# Shaping a minibinder against a single-stranded DNA-binding protein

The target is a single-stranded DNA-binding protein from a Chloroflexota bacterium, possibly just one domain of it.

Target sequence: MHQPINQVRLRGFLTEPARLFVSRSGQPRLTFRLEVWIDDTNLPPKKPAGVDYFSVVAFGSQFVGLATDLVRGREVSVAGRLRSRDLDTAAQQVVTEVVAQEITVLETRAQAQRERSLQMVLN

Starting minibinder, 67 residues: MLSREELEELARRLYDLIMEYREKGGEDDERLEFLVSAYKEILSVDNPEQRKKLLEEFIETVERALA

The site on the target includes strand residues L20 to S23 and G26 to P28, joined by a loop at R24 and S25. Nearby lies a helical surface bearing S61, V64, G65, A67, T68 and D69, along with loop residues such as P17, V71 and R72.

Structures and outcomes here are computed rather than measured, so every statement about binding is a prediction drawn from a modelled interface. Each variant is made from, and compared with, the best design so far, called the reference. The starting design is the first reference, and it cannot be placed on the target with confidence.

## The binder's loop and flanking helices

V45F+Q50L comes out behind in the prediction. It enlarges a hydrophobic side chain in the binder's loop and replaces a polar one on helix 3 with leucine. Neither design has a reliable position on the target, so contacts cannot explain the result.

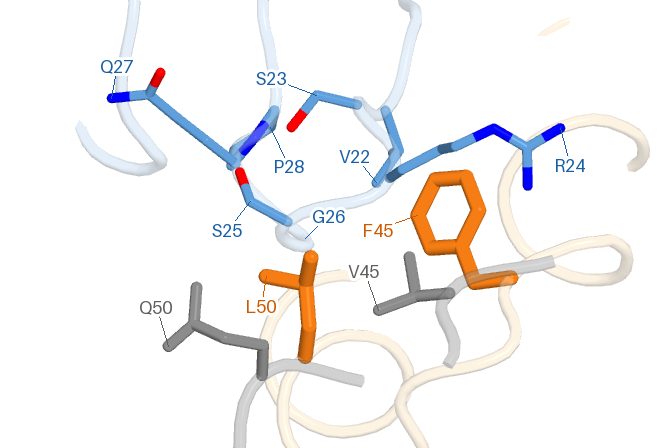
V45F+Q50L, with the old side chains in gray, the new ones in orange and target residues V22 to P28 in blue. Here and below, any dashes link polar atoms that lie close in one sampled model; the text counts only contacts that most of the models share.

D29S+T61Y is also expected to be a weaker binder than the start. Helix 2 loses a negative charge and helix 3 gains an aromatic ring, but the binding arrangement remains uncertain and offers no explanation.

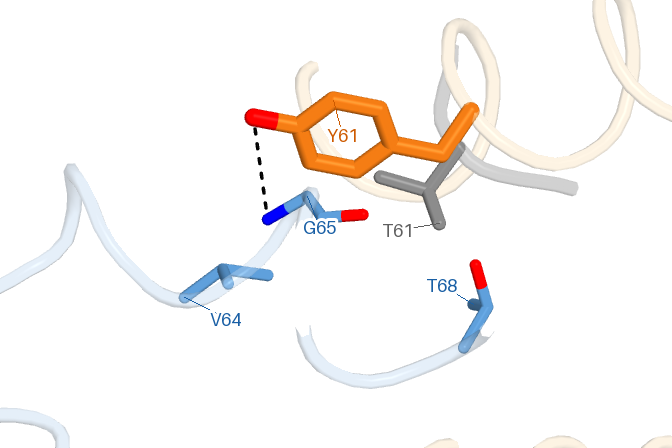
T61Y beside target residues V64, G65 and T68.

E41Q, on helix 2, comes out ahead in the prediction and becomes the reference. The binder now has a well-defined position, in which Q41 hydrogen-bonds to the backbone of target L20 and V22 and rests against F21 and V22. Glutamate and glutamine are nearly the same size, but a charged carboxylate only accepts hydrogen bonds, whereas an amide also donates them. That dual ability probably suits the exposed backbone of a strand, and it avoids burying a charge.

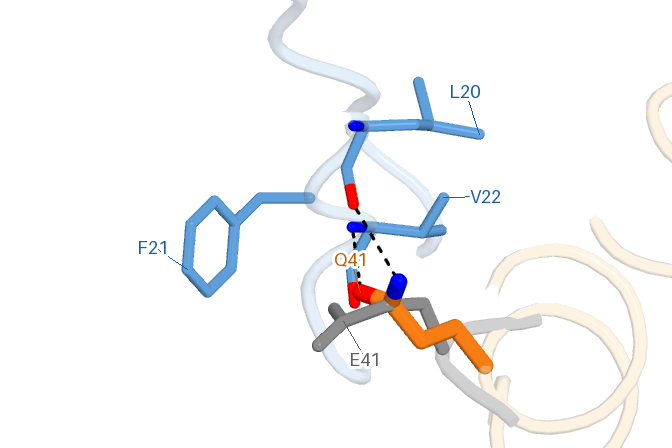
E41Q with target residues L20, F21 and V22.

## The target's helical surface, strands and connecting loop

With R31Y+L54I, the design falls far behind in the prediction. In the reference, R31 on helix 2 forms a salt bridge with target D69, hydrogen-bonds to the backbone of T68 and lies against T68 and V71, although it is near the target's like-charged R74. L54 on helix 3 meets target G26 and P28. The variant has no dependable placement. Tyrosine cannot keep the salt bridge, and isoleucine branches closer to the backbone than leucine, so either change could be responsible.

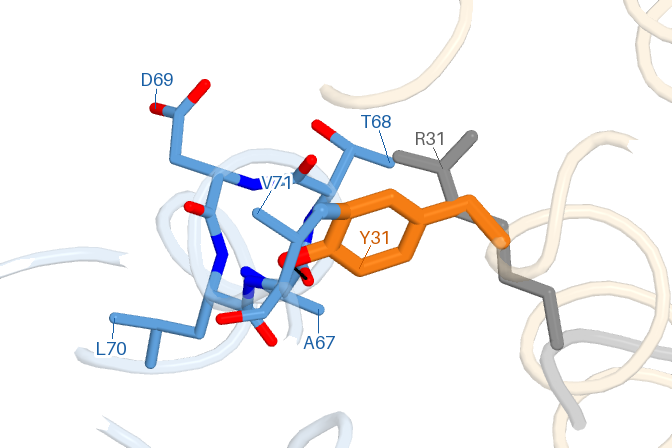
R31Y alongside target residues A67 to V71.

S44R+N47V is expected to be a stronger binder, and both mutations are carried forward. Binder S44, at the end of helix 2, and N47, in the loop, each only graze target R24. The new V47 settles against target S25, while R44 puts a positive charge near the positive R24. The valine's packing may outweigh that repulsion, but neither mutation is tested alone.

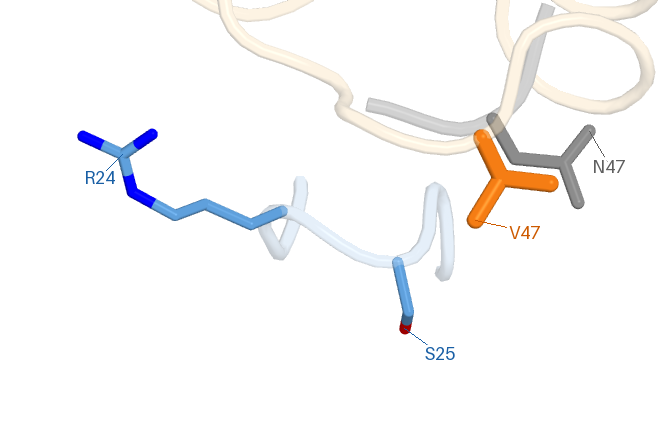
N47V next to target residues R24 and S25.

Q41W comes out far behind in the prediction. The binder gives up the amide that bonds to the backbone of target L20 and V22, and its position becomes uncertain. Tryptophan offers more surface, but it cannot reproduce glutamine's donor and acceptor pair and may be too bulky here.

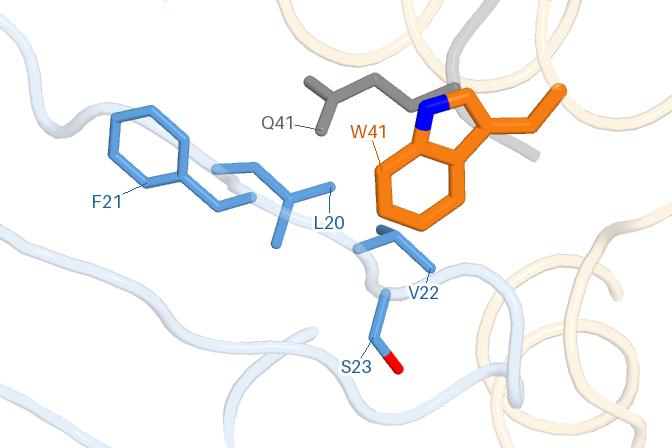
The Q41W variant laid onto the earlier design's pose, with target residues L20 to S23.

## The hydrophobic patch around target L20, V64 and A67

F58T, on helix 3, is expected to be a weaker binder. The phenylalanine reaches both L20 and V64 of the target, whereas threonine only brushes V64. Binder Q50 gains a contact with target G26, apparently without making up the difference. A small, polar side chain seems a poor match for this patch, and threonine is also less favorable within a helix.

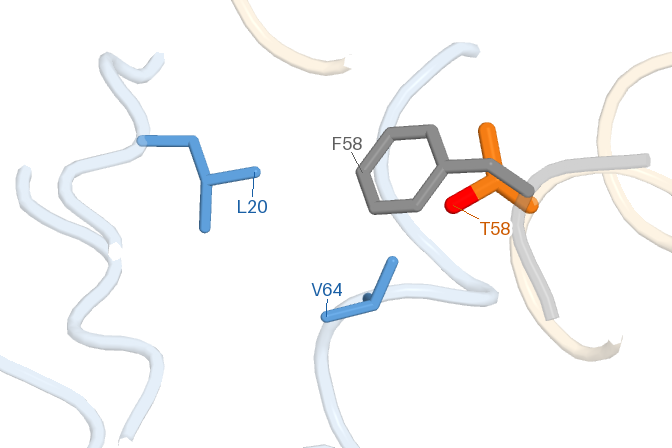
F58T with target residues L20 and V64.

A much weaker binder is expected from F34W+D46F. In the reference, F34 on helix 2 nestles among target A18, R19, L20, L30 and A67. D46 in the binder's loop lies against target R24, forming both a salt bridge and a backbone-to-backbone hydrogen bond. The variant cannot be positioned reliably. Tryptophan may crowd the patch, and phenylalanine removes the charge that pairs with R24, but the two effects cannot be separated.

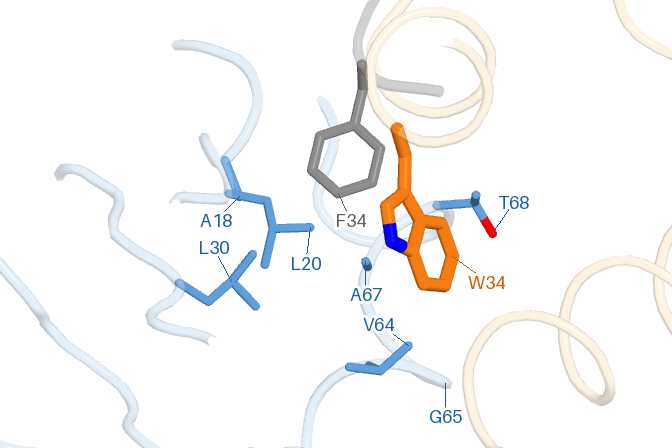
F34W laid onto the earlier design's pose, among target residues including A18, L20, L30 and A67.

E57I+F58L, both on helix 3, comes out ahead in the prediction and is the new reference. Binder E57 hydrogen-bonds to target S61, and I57 trades that bond for packing against S61 and V64. L58 loses phenylalanine's contact with target L20 and only skims V64. Elsewhere, binder Q50 picks up target G26, while binder F34 loses target A18 and L30.

L58 makes about as little contact as threonine does, so an aromatic ring is not essential at this position. Isoleucine may take over the covering of target V64, while leucine keeps the helix face hydrophobic. The gain belongs to the pair.

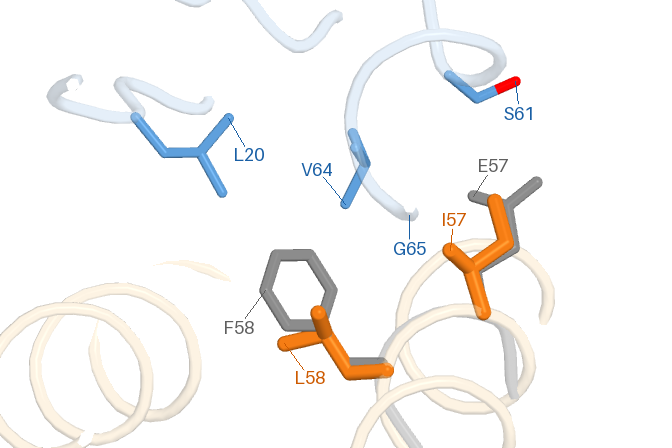
E57I+F58L with target residues L20, S61, V64 and G65.

F34I+A65L is expected to be a stronger binder again, and both mutations are kept. On helix 2, I34 retains the contacts with target A67 and T68 but gives up L20. On helix 3, where A65 has no consistent partner, L65 reaches target T68. Binder E30 also gains packing against target V71 and a hydrogen bond to the backbone of R72. Shrinking one side chain and lengthening the other may let both helices fit better around T68, whose methyl group suits aliphatic neighbors.

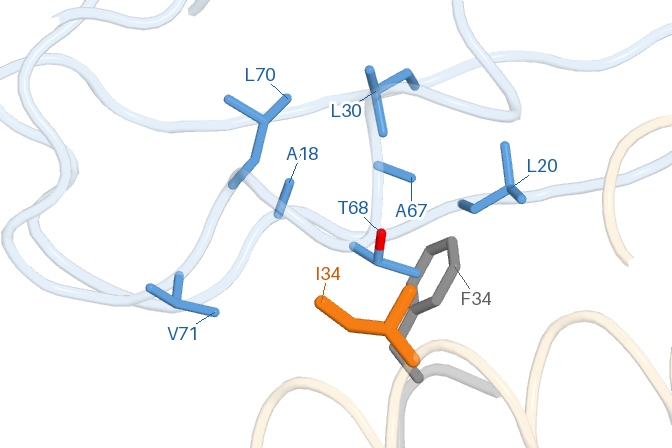
F34I among target residues including L20, A67, T68 and V71.

## The target's loops and strand backbone

R44Q+V45Q ends up behind in the prediction. Binder position 44 makes only glancing contact with target R24, as either arginine or glutamine. V45 in the binder's loop sits against target G26, whereas Q45 just grazes S23, R24 and G26. Binder L54 also loses G26, although D46 gains packing against R24. Glycine leaves its backbone exposed, and a compact valine may cover it better than a flexible, polar glutamine, though R44Q could contribute too.

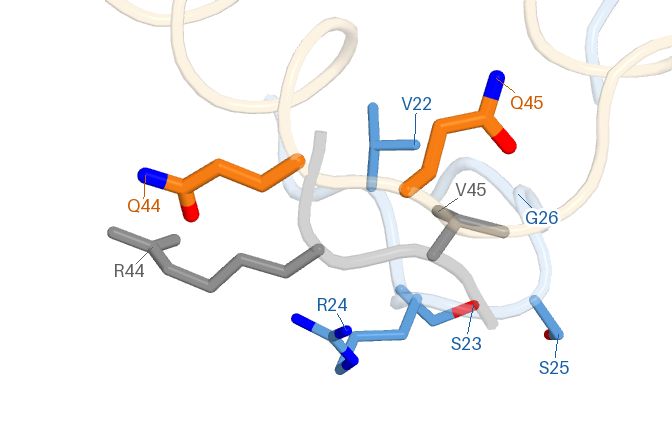
R44Q+V45Q beside target residues V22 to G26.

E30A+L35D, both on helix 2, is expected to be a far weaker binder. A30 still meets target P17 and V71 but loses glutamate's hydrogen bond to the backbone of R72. Binder L35 rests on target T68, which D35 hardly reaches. The lost bond, the lost packing and the cost of putting a charge on a hydrophobic face could all play a part.

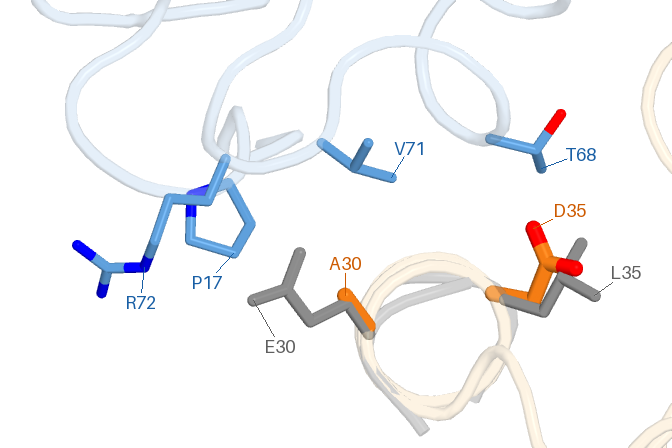
E30A+L35D with target residues P17, T68, V71 and R72.

The prediction puts Q41I+K53H far behind. Isoleucine has no side-chain group to replace the bonds from Q41 to the backbone of target L20 and V22. On helix 3, K53 both lies against and hydrogen-bonds to target S61, which the shorter histidine may not reach. The variant has no trustworthy placement, echoing Q41W, although K53H may share the blame.

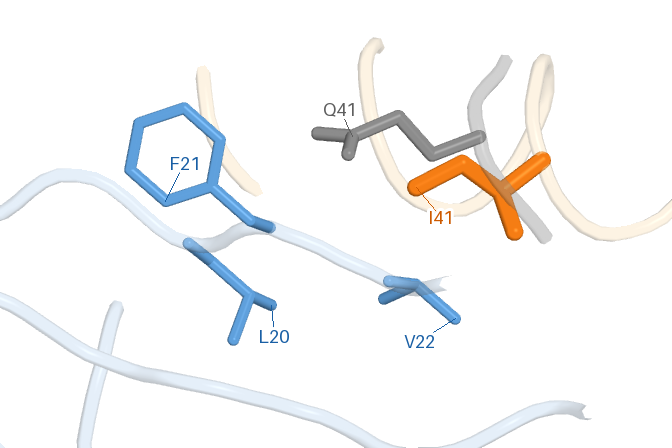
Q41I laid onto the earlier design's pose, with target residues L20, F21 and V22.

## Along the binder's helices 3 and 2

R64Q comes out about level in the prediction, and the reference stays. Binder R64, near the end of helix 3, has only a marginal contact with target G65, and Q64 has no lasting contact. There seems to be little here to lose.

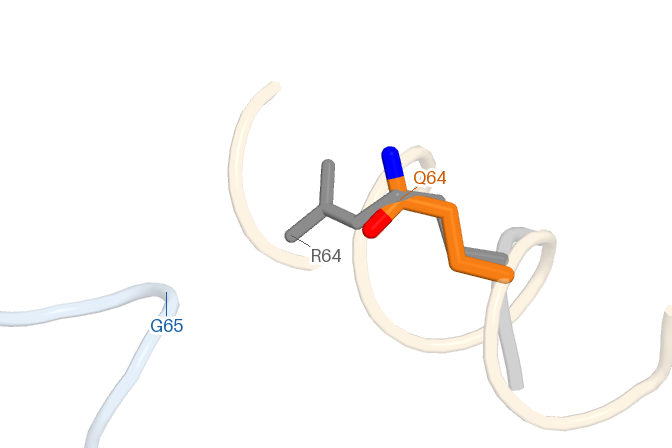
R64Q with target residue G65.

Q50S is likewise expected to bind about as well as the reference and is not adopted. Early in helix 3, glutamine's packing against target G26 gives way to a hydrogen bond from serine to the backbone of target S25. One modest interaction appears to replace another.

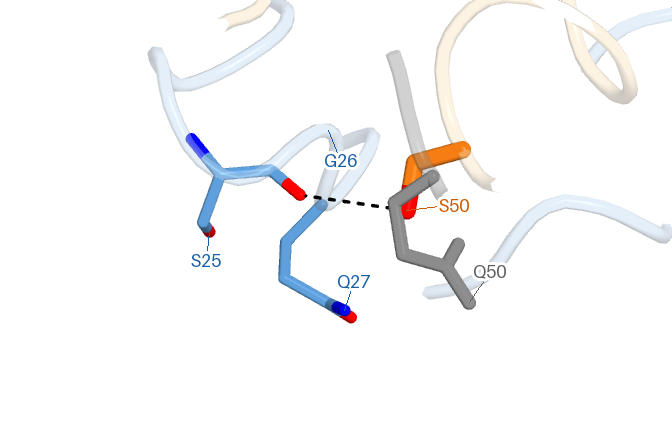
Q50S next to target residues S25, G26 and Q27.

E30M+Q41S comes out far behind in the prediction. On helix 2, M30 lies against target P17, V71 and R72, and S41 still meets target F21 and V22. New packing even appears, between binder A38 and target L20, and between binder V45 and L54 and target V22. However, both mutated positions lose their hydrogen bonds to the target's backbone. The shares of the two mutations are unknown, but extra packing seems a poor substitute for these bonds.

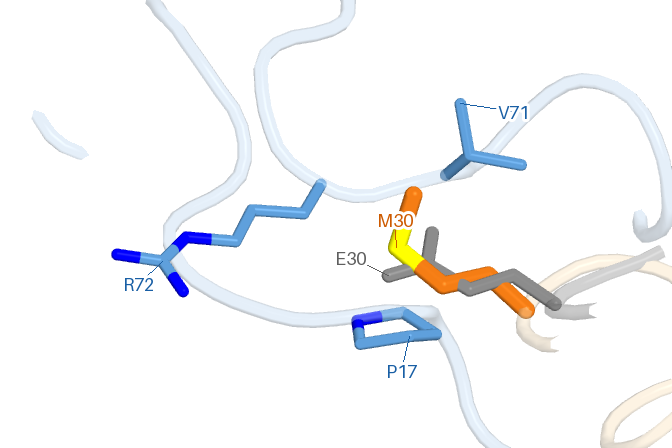
E30M with target residues P17, V71 and R72.

## The interface as a whole

The best design carries F34I+E41Q+S44R+N47V+E57I+F58L+A65L. Its modelled interface is confident, and it is expected to be a far stronger binder than the start.

Final sequence: MLSREELEELARRLYDLIMEYREKGGEDDERLEILVSAYKQILRVDVPEQRKKLLEILIETVERLLA

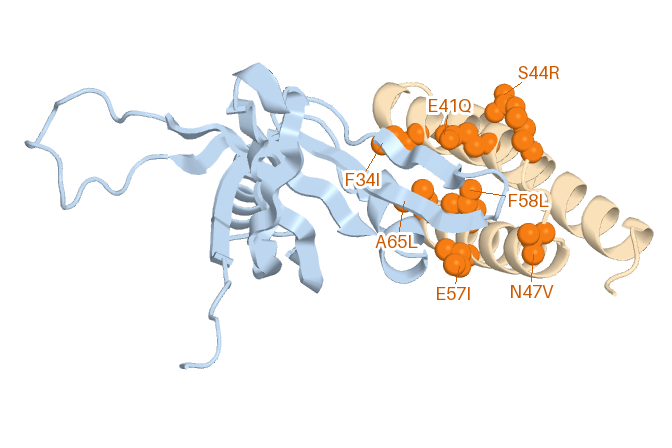
The whole final complex, with the target in pale blue, the binder in pale orange and the side chains that differ from the start as orange spheres.

The predictions favor a binder that hydrogen-bonds to this target's exposed backbone. The clearest case is glutamine at binder position 41, facing target L20 and V22. Glutamate does worse there and tryptophan far worse, and the paired variants containing isoleucine or serine also fall far behind. Paired mutations give less direct support for keeping binder E30 by the backbone of target R72, R31 opposite target D69, D46 by target R24 and K53 by target S61.

Around these polar contacts, the predictions favor aliphatic side chains: binder I34, L35 and L65 around target T68, I57 and L58 at target V64, and V45 and V47 against target G26 and S25. Binder positions 50 and 64 tolerate the polar replacements tried. The predictions argue against threonine at binder position 58 and, less certainly, against tryptophan at 34, aspartate at 35 and glutamine at 45. Above all, they discourage giving up hydrogen bonds to the target's backbone in exchange for more packing.